The target is a thioesterase from Alphaproteobacteria.

Target sequence: MSGADIQPDHQQPDHHQQADLDHFRSLFKSPAFALLGGEVLALDRDAGTSLIAFSPKPEFCNPFGQVQGGFVAAMLDSTSGIAAIAKSGFTCFVPTLEIKTSFIAPVRLGRLIGRGQCLHLGRSIGFLEGSLYDADHRLLARATVTCKPVLMEKALSRQTEA

Starting minibinder sequence: REGLTPKELYEVLEKRAFAAAVRGADSSGDPEKVAKHKAKFNKALQKLRDNGLDGSPDVRLLQNVIAQF

Predicted starting complex, target first:
């Protein structure tokens, strides 16, 4: 029995990835994200990417059982924004200025997966993307996003200085 | 012959890795299903590595998912 070795793998995702996930969860207790059934599956702050699972509710659906576009846009907004927050090293939150969503295929109840990308994060404006897939990687919707980065330190210090 | 360009091969293998990672994450609480999907993921990942196609940010993101279970 000398085949496999369990020594720490320098190539596996490091403990910074888990720390980033824990950090995000402690800072962003969003009721809207929870309503969407949001779960951060992975972050990569160097690449500025995110992978987010969603579990839409029957209450989100039109009479034909399709998730209404506003909720799809909310999922893509969260997905792209989380990628930008990770790219900033968790120093900013990113209020949305504009989101343009393309609805490519019907979105039904079931497991949905958002993939976010921060394209550029400047001092005054960020440019983001989001894509929404089903569990089989079929593309359902896509968005482009502009945002206004705001330093969390300024917002948090104002809140705590009462 | 090989039949696929490197780009086409990447797309096929990345799709397989994606589905396996998502299903593995969704199978928490069933160790037998988790192991099955993790094995599918690792097989797709090994083929990506064998072809020099595992360096993308998307593959790394999926590895981050797998690392959690």
């Amino acid at each position: 029995m000398s085949g496999a070795d369990i020594q720490p793998d320098h190539q596996q995702p490091d403990h910074h990835q888990q720390a980033d996930l824990d950090h995000f969860r402690s800072l962003f207790k969003s009721p809207a994200f929870a309503l969407l059934g949001g779960e951060v599956l992975a972050l990569d702050r160097d690449a500025g990417t995110s992978l987010i699972a969603f579990s839409p509710k029957p209450e989100f659906c039109n009479p034909f059982g399709q998730v209404q576009g506003g909720f799809v846009a909310a999922m893509l907004d969260s997905t792209s924004g989380i990628a930008a927050i990770a790219k900033s090293g968790f120093t900013c939150f990113v209020p949305t200025l504009e989101i343009k969503t393309s609805f490519i295929a019907p979105v039904r109840l079931g497991r949905l997966i958002g993939r976010g990308q921060c394209l550029h994060l400047g001092r005054s404006i960020g440019f983001l993307e989001g894509s929404l897939y089903d569990a089989d990687h079929r593309l359902l919707a896509r968005a482009t996003v502009t945002c206004k980065p705001v330093l969390m330190e300024k917002a948090l210090s104002r809140q705590t200085e009462a | 012959r090989e039949g696929l360009t490197p780009k086409e091969l990447y797309e096929v293998l990345e799709k397989r890795a994606f589905a396996a990672a998502v299903r593995g994450a969704d199978s928490s609480g069933d160790p037998e299903k988790v192991a099955k999907h993790k094995a599918k993921f690792n097989k797709a990942l090994q083929k990506l590595r064998d072809n020099g196609l595992d360096g993308s940010p998307d593959v790394r993101l999926l590895q981050n998912v797998i690392a959690q279970f």

Every structure and outcome here is a computed prediction, and none comes from measurement.

## Round 1: positions 23 and 62

Mutating binder arginine 23 to valine and leucine 62 to tyrosine is predicted to impair binding severely. Tyr62 rests against target Leu51, which the leucine only grazed, but Val23 cannot keep the salt bridge to target Asp136. The binder also shifts, and its Asp26 loses a salt bridge to target Arg111. The bulkier tyrosine may force that movement, though the mutations are not tested separately. The starting design remains the current lead.

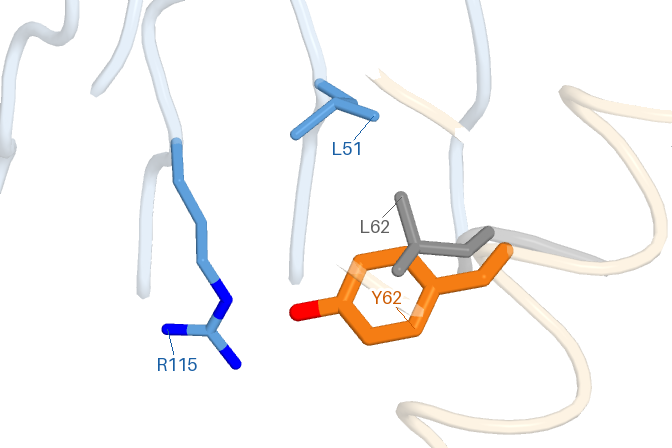
Leucine 62 to tyrosine, with the old side chain in gray, the new one in orange and target Leu51 and Arg115 in blue. These views use one predicted model apiece and draw its polar contacts as dashes; the text goes by what most predictions agree on, which may be fewer bonds.

## Round 2: positions 19, 60 and 63

With alanine 19 to threonine, arginine 60 to tyrosine and glutamine 63 to phenylalanine, the modelled interaction gets much weaker. Both new rings lie against target Pro13, and Thr19 stays at the fringe of target Ala135. Tyr60 still meets target Asp44 but lacks the charge for a salt bridge, so the added nonpolar contact seems a poor trade for that ion pair.

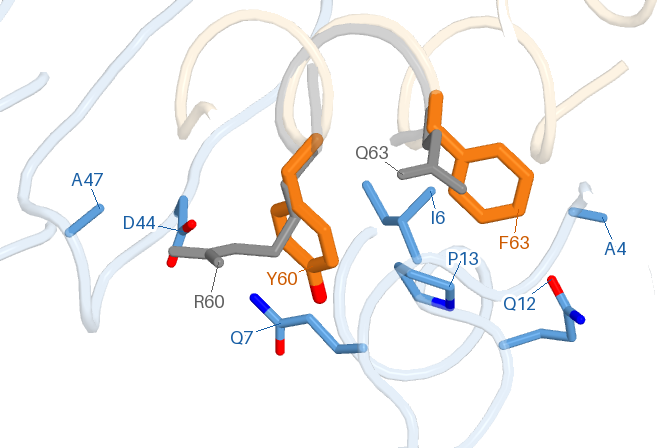
Arginine 60 to tyrosine and glutamine 63 to phenylalanine, near target Pro13, Asp44 and Ala47.

## Round 3: positions 15 and 18

Lysine 15 to glutamate with phenylalanine 18 to alanine is predicted to be highly damaging, and the binder can no longer be placed reliably. In the current lead, Lys15 touches target His137, while Phe18 spreads across target Ile113, Tyr133, Ala135 and His137. Alanine probably leaves that patch uncovered, although the charge reversal may contribute.

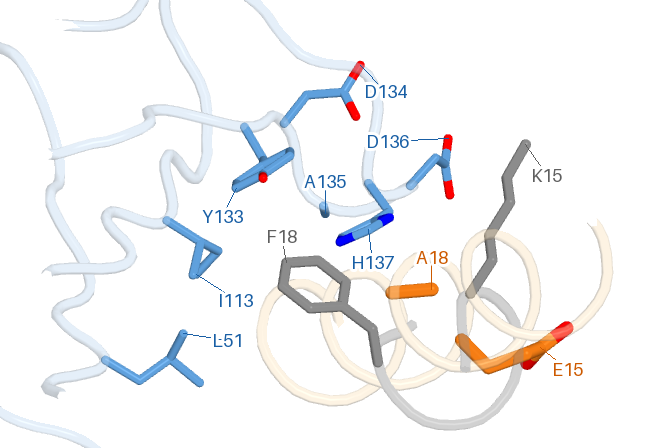
Phenylalanine 18 to alanine and lysine 15 to glutamate, overlaid on the earlier pose beside target Ile113, Tyr133 and His137.

## Round 4: positions 61 and 64

Changing leucine 61 to valine and asparagine 64 to tryptophan greatly reduces predicted binding. No dependable arrangement emerges, leaving only the old contacts as clues. Leu61 nestles among target Ala42, Leu43, Thr49, Ser50 and Leu51, and Asn64 hydrogen-bonds to the backbone of target Leu43. Valine may be too short for its site, or tryptophan too large for its own.

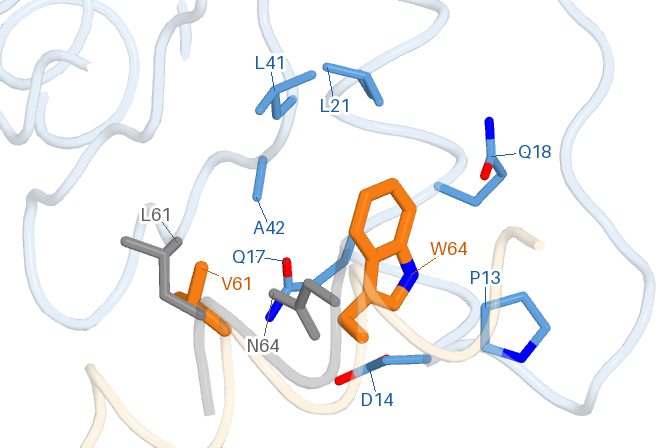
Asparagine 64 to tryptophan and leucine 61 to valine, with target Gln17, Leu41 and Ala42.

## Round 5: positions 60, 61 and 64

A variant carrying arginine 60 to phenylalanine, leucine 61 to phenylalanine and asparagine 64 to leucine is far less likely to bind, by the model. Its placement is uncertain. The new side chains can supply neither the salt bridge to target Asp44 nor the hydrogen bond to target Leu43, and a rigid ring may fit badly where binder Leu61 sat.

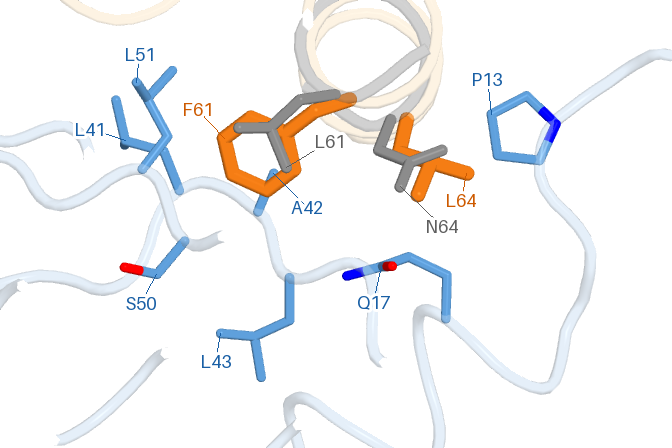
Leucine 61 to phenylalanine and asparagine 64 to leucine, superposed on the earlier pose near target Gln17, Leu43 and Leu51.

## Round 6: positions 14 and 28

Glutamate 14 to histidine together with serine 28 to arginine is predicted to improve binding. On the binder's first helix, His14 settles against target His137, which the glutamate hardly reached. In the following loop, Arg28 forms a salt bridge with target Glu39, where serine had no lasting partner. Either new contact could explain the gain, and the variant becomes the current lead.

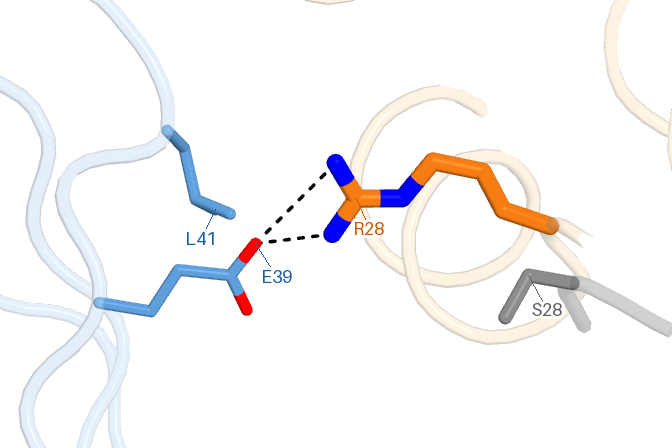
Serine 28 to arginine beside target Glu39 and Leu41.

## Round 7: positions 23 and 61

Predicted binding is sharply reduced by arginine 23 to aspartate and leucine 61 to valine. The model finds no convincing complex. In the old arrangement, Asp23 would face the like charge of target Asp136. Val61 also appeared in round 4 with the same result, which suggests that the binder needs leucine's reach here.

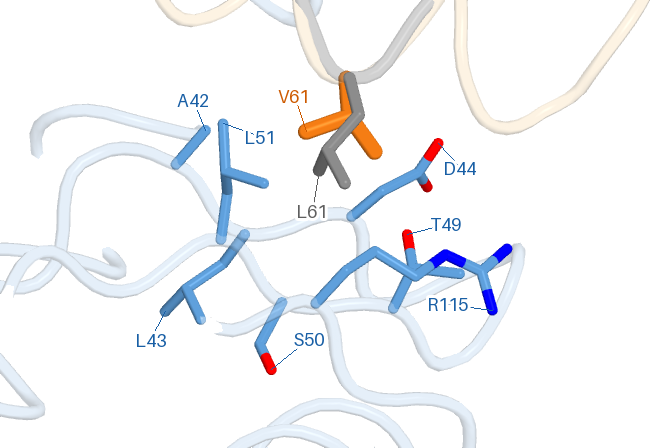
Leucine 61 to valine, laid onto the earlier pose among target Ala42, Thr49 and Leu51.

## Round 8: positions 19 and 64

The modelled interaction gets stronger with alanine 19 to isoleucine and asparagine 64 to methionine. The larger Ile19 reaches target Asp136. Met64 gives up the hydrogen bond to target Leu43 but keeps its hold on target Gln17 and adds contact with target Asp44. This added surface apparently outweighs small losses elsewhere, as binder Phe18 leaves target Ala135 and binder Leu61 leaves target Leu43. Both mutations join the current lead.

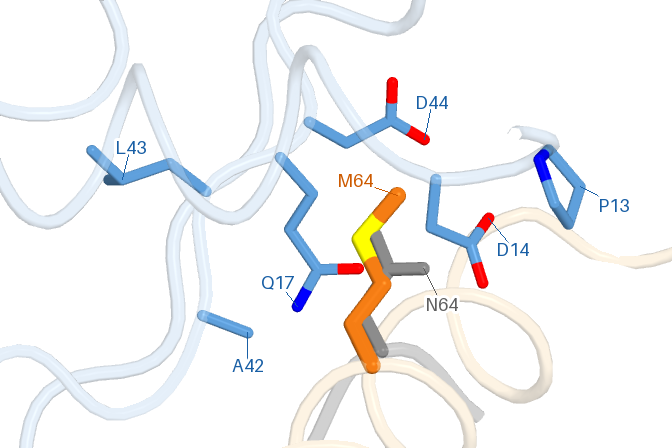
Asparagine 64 to methionine, with target Gln17, Leu43 and Asp44.

## Round 9: positions 22, 61 and 62

Combining valine 22 to proline, leucine 61 to tyrosine and leucine 62 to asparagine is predicted to be severely damaging. With no trustworthy structure, the cause stays open. Proline probably distorts the first helix where Val22 met target Ile113, while tyrosine may crowd target Ala42, Thr49 and Ser50.

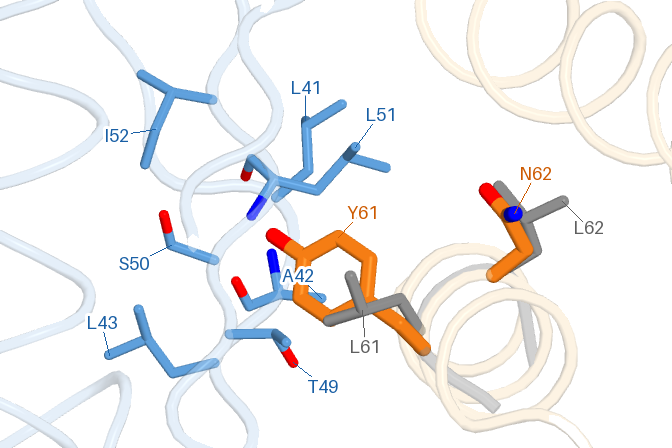
Leucine 61 to tyrosine and leucine 62 to asparagine, overlaid on the earlier pose near target Ala42, Thr49 and Leu51.

## Round 10: positions 23 and 64

Arginine 23 to asparagine and methionine 64 to glutamine leave predicted binding essentially unchanged. The salt bridge to target Asp136 disappears, Gln64 restores the hydrogen bond to the backbone of target Leu43, and binder Val22 picks up target Ala135. The bridge therefore looks dispensable or replaceable, and its loss alone may not explain round 1. The current lead keeps Arg23 and Met64.

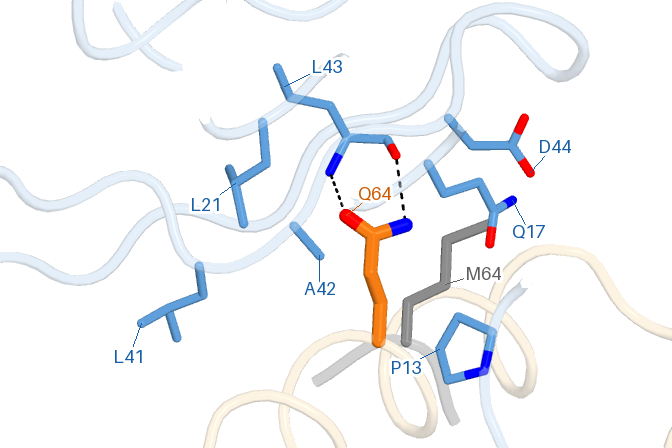
Methionine 64 to glutamine beside target Gln17, Ala42 and Leu43.

## Round 11: positions 18 and 68

Phenylalanine 18 to aspartate with glutamine 68 to glutamate makes the design much less likely to bind, by the model. Its position on the target is unresolved. Phe18 covered target Ile113 and His137, and Gln68 leaned on target Leu21. Burying carboxylates against such largely nonpolar surfaces is probably costly, and as in round 3 the aromatic ring is gone.

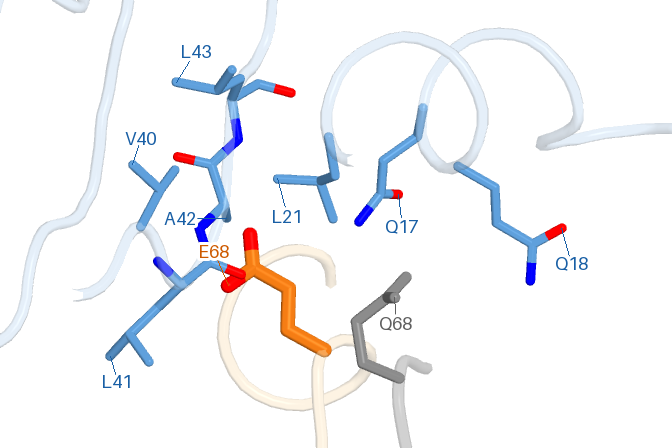
Glutamine 68 to glutamate, superposed on the earlier pose near target Gln18, Leu21 and Leu41.

## Round 12: positions 58, 60 and 64

Together, aspartate 58 to tyrosine, arginine 60 to isoleucine and methionine 64 to arginine are predicted to impair binding. Tyr58 trades a salt bridge with target Arg115 for simple contact and a hydrogen bond to target Gln117. Ile60 only brushes target Asp44, but Arg64 takes over that salt bridge. This handover may be why the penalty is smaller than in earlier variants lacking binder Arg60.

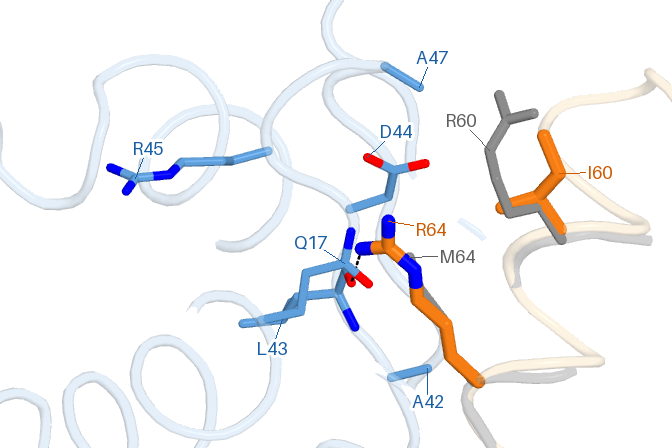
Methionine 64 to arginine and arginine 60 to isoleucine, with target Gln17, Leu43 and Asp44.

## Round 13: positions 1, 25 and 57

The set of arginine 1 to leucine, alanine 25 to valine and proline 57 to isoleucine is predicted to be advantageous. Marginal contacts fill out, with Val25 against target Leu41 and Ile57 against target Ala47 and Thr49, while Leu1 stays off the interface. Binder Val22 and Asp26 also fit more closely against target Arg111, though contacts with target Ser50 and Leu21 lapse. Better nonpolar coverage is a plausible cause, and all three mutations enter the current lead.

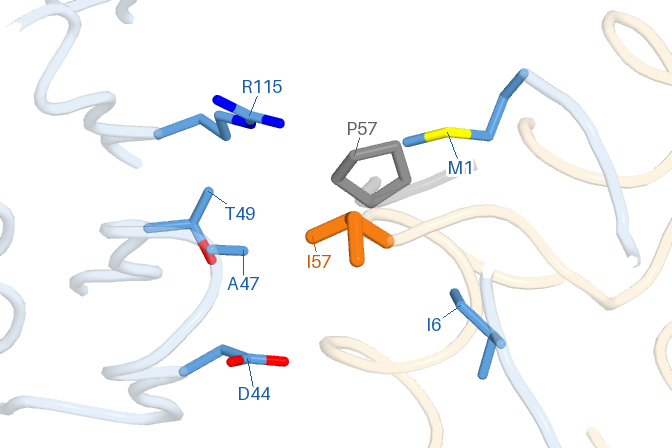
Proline 57 to isoleucine near target Asp44, Ala47 and Thr49.

## Round 14: positions 26 and 58

After aspartate 26 to glutamate and aspartate 58 to histidine, the modelled interaction gets weaker. Glu26 still touches target Arg111 and His58 hydrogen-bonds to target Arg115, but neither retains its salt bridge. Since glutamate preserves the charge, side-chain length appears to matter for pairing with Arg111.

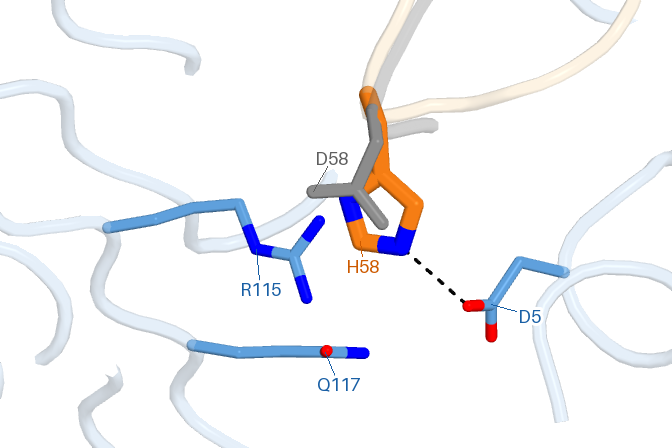
Aspartate 58 to histidine beside target Arg115 and Gln117.

## Round 15: positions 19, 28 and 60

Isoleucine 19 to methionine, arginine 28 to proline and arginine 60 to valine greatly reduce predicted binding. Met19 meets target Asp136 much as isoleucine did. The likelier cause is the removal of both arginines, which takes away the salt bridges to target Glu39 and Asp44.

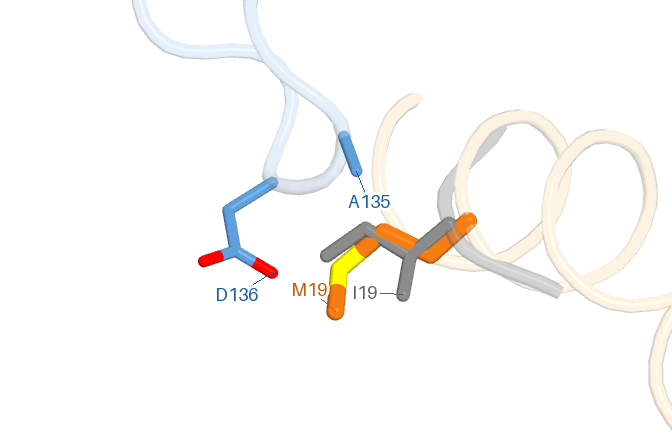
Isoleucine 19 to methionine, with target Ala135 and Asp136.

## Round 16: positions 14, 24 and 57

Histidine 14 to phenylalanine, glycine 24 to alanine and isoleucine 57 to proline are predicted to be tolerated, with no clear change. Phe14 offers target His137 another ring, and Ala24 has no stable partner. Pro57 withdraws from target Thr49, while binder Leu61 regains target Ser50. Ile57 thus seems inessential and may not account for round 13 alone. The current lead stays as it is.

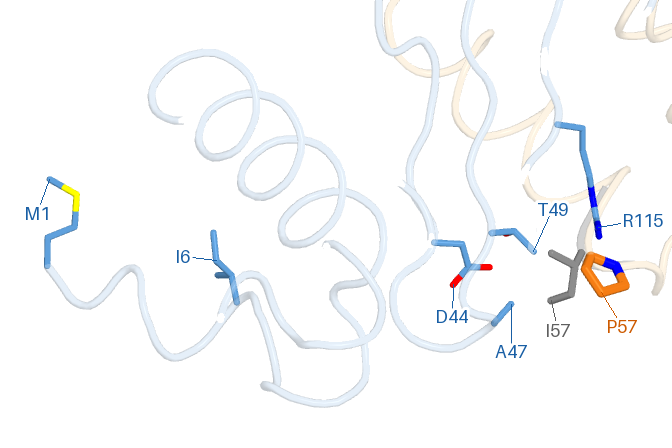
Isoleucine 57 to proline near target Ala47 and Thr49.

## Round 17: positions 25 and 64

Predicted binding is about the same with valine 25 to tyrosine and methionine 64 to tyrosine. Tyr25 keeps contact with target Leu41 and hydrogen-bonds to target Glu39, and Tyr64 hydrogen-bonds to target Asp44. Binder Asp26 sits less snugly on target Arg111. Both sites have room for a ring, but the new bonds may merely replace ones to water. Neither mutation is kept.

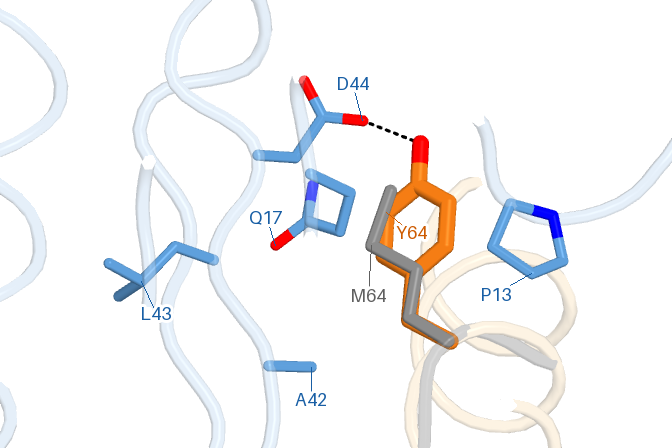
Methionine 64 to tyrosine beside target Gln17, Ala42 and Asp44.

## Round 18: positions 22, 26 and 28

Mutating valine 22 to alanine, aspartate 26 to glutamate and arginine 28 to lysine is predicted to impair binding. Lys28 preserves the salt bridge to target Glu39, so suspicion falls on the other mutations. Ala22 no longer reaches target Arg111 or Ile113, and Glu26 again fails to form the ion pair with Arg111.

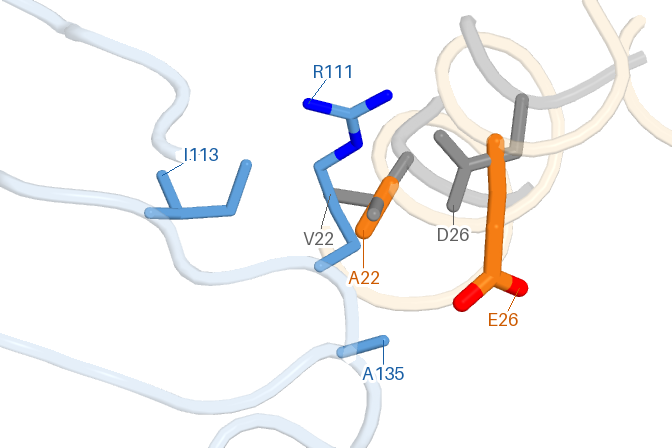
Valine 22 to alanine and aspartate 26 to glutamate, with target Arg111, Ile113 and Ala135.

## Final design

The best design overall is the lead from round 13, which carries the mutations of rounds 6, 8 and 13. Its predicted binding is greatly improved over the start, and the model is confident of its interface.

Final sequence: LEGLTPKELYEVLHKRAFIAAVRGVDSRGDPEKVAKHKAKFNKALQKLRDNGLDGSIDVRLLQMVIAQF

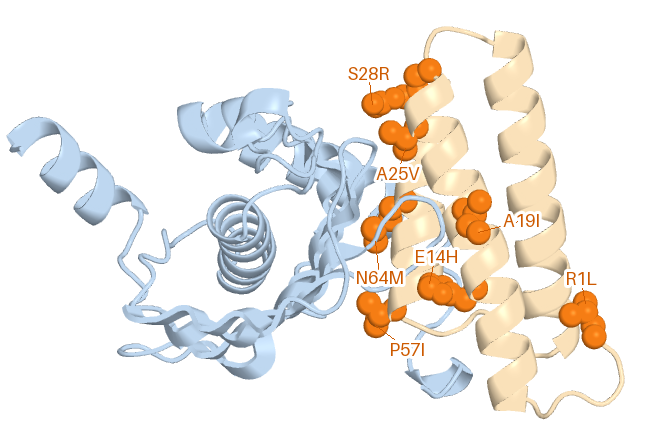
The whole final complex, with the target in pale blue, the binder in pale orange and side chains that differ from the start as orange spheres.

## What this target wants

The predictions favor hydrophobic anchors on the binder's first and third helices, although mutations always come in groups, so individual roles are inferred. Phe18 supplies a ring for target Ile113 and His137, with binder Val22 alongside. Leu61 fits target Ala42 and Thr49, and every variant that shrinks or enlarges it fares far worse.

The model also favors complementary charges, pairing binder Asp26 with target Arg111, binder Arg28 with target Glu39, binder Asp58 with target Arg115 and binder Arg60 with target Asp44.

Other binder positions allow more choice. The best-ranked variants have histidine or phenylalanine at 14, isoleucine at 19, valine or tyrosine at 25, isoleucine or proline at 57, and methionine, glutamine or tyrosine at 64.

The predictions argue against small or acidic residues at binder position 18, alanine or proline at 22, lengthening Asp26, replacing Leu61, and trading the salt bridges at 28, 58 and 60 for uncharged side chains.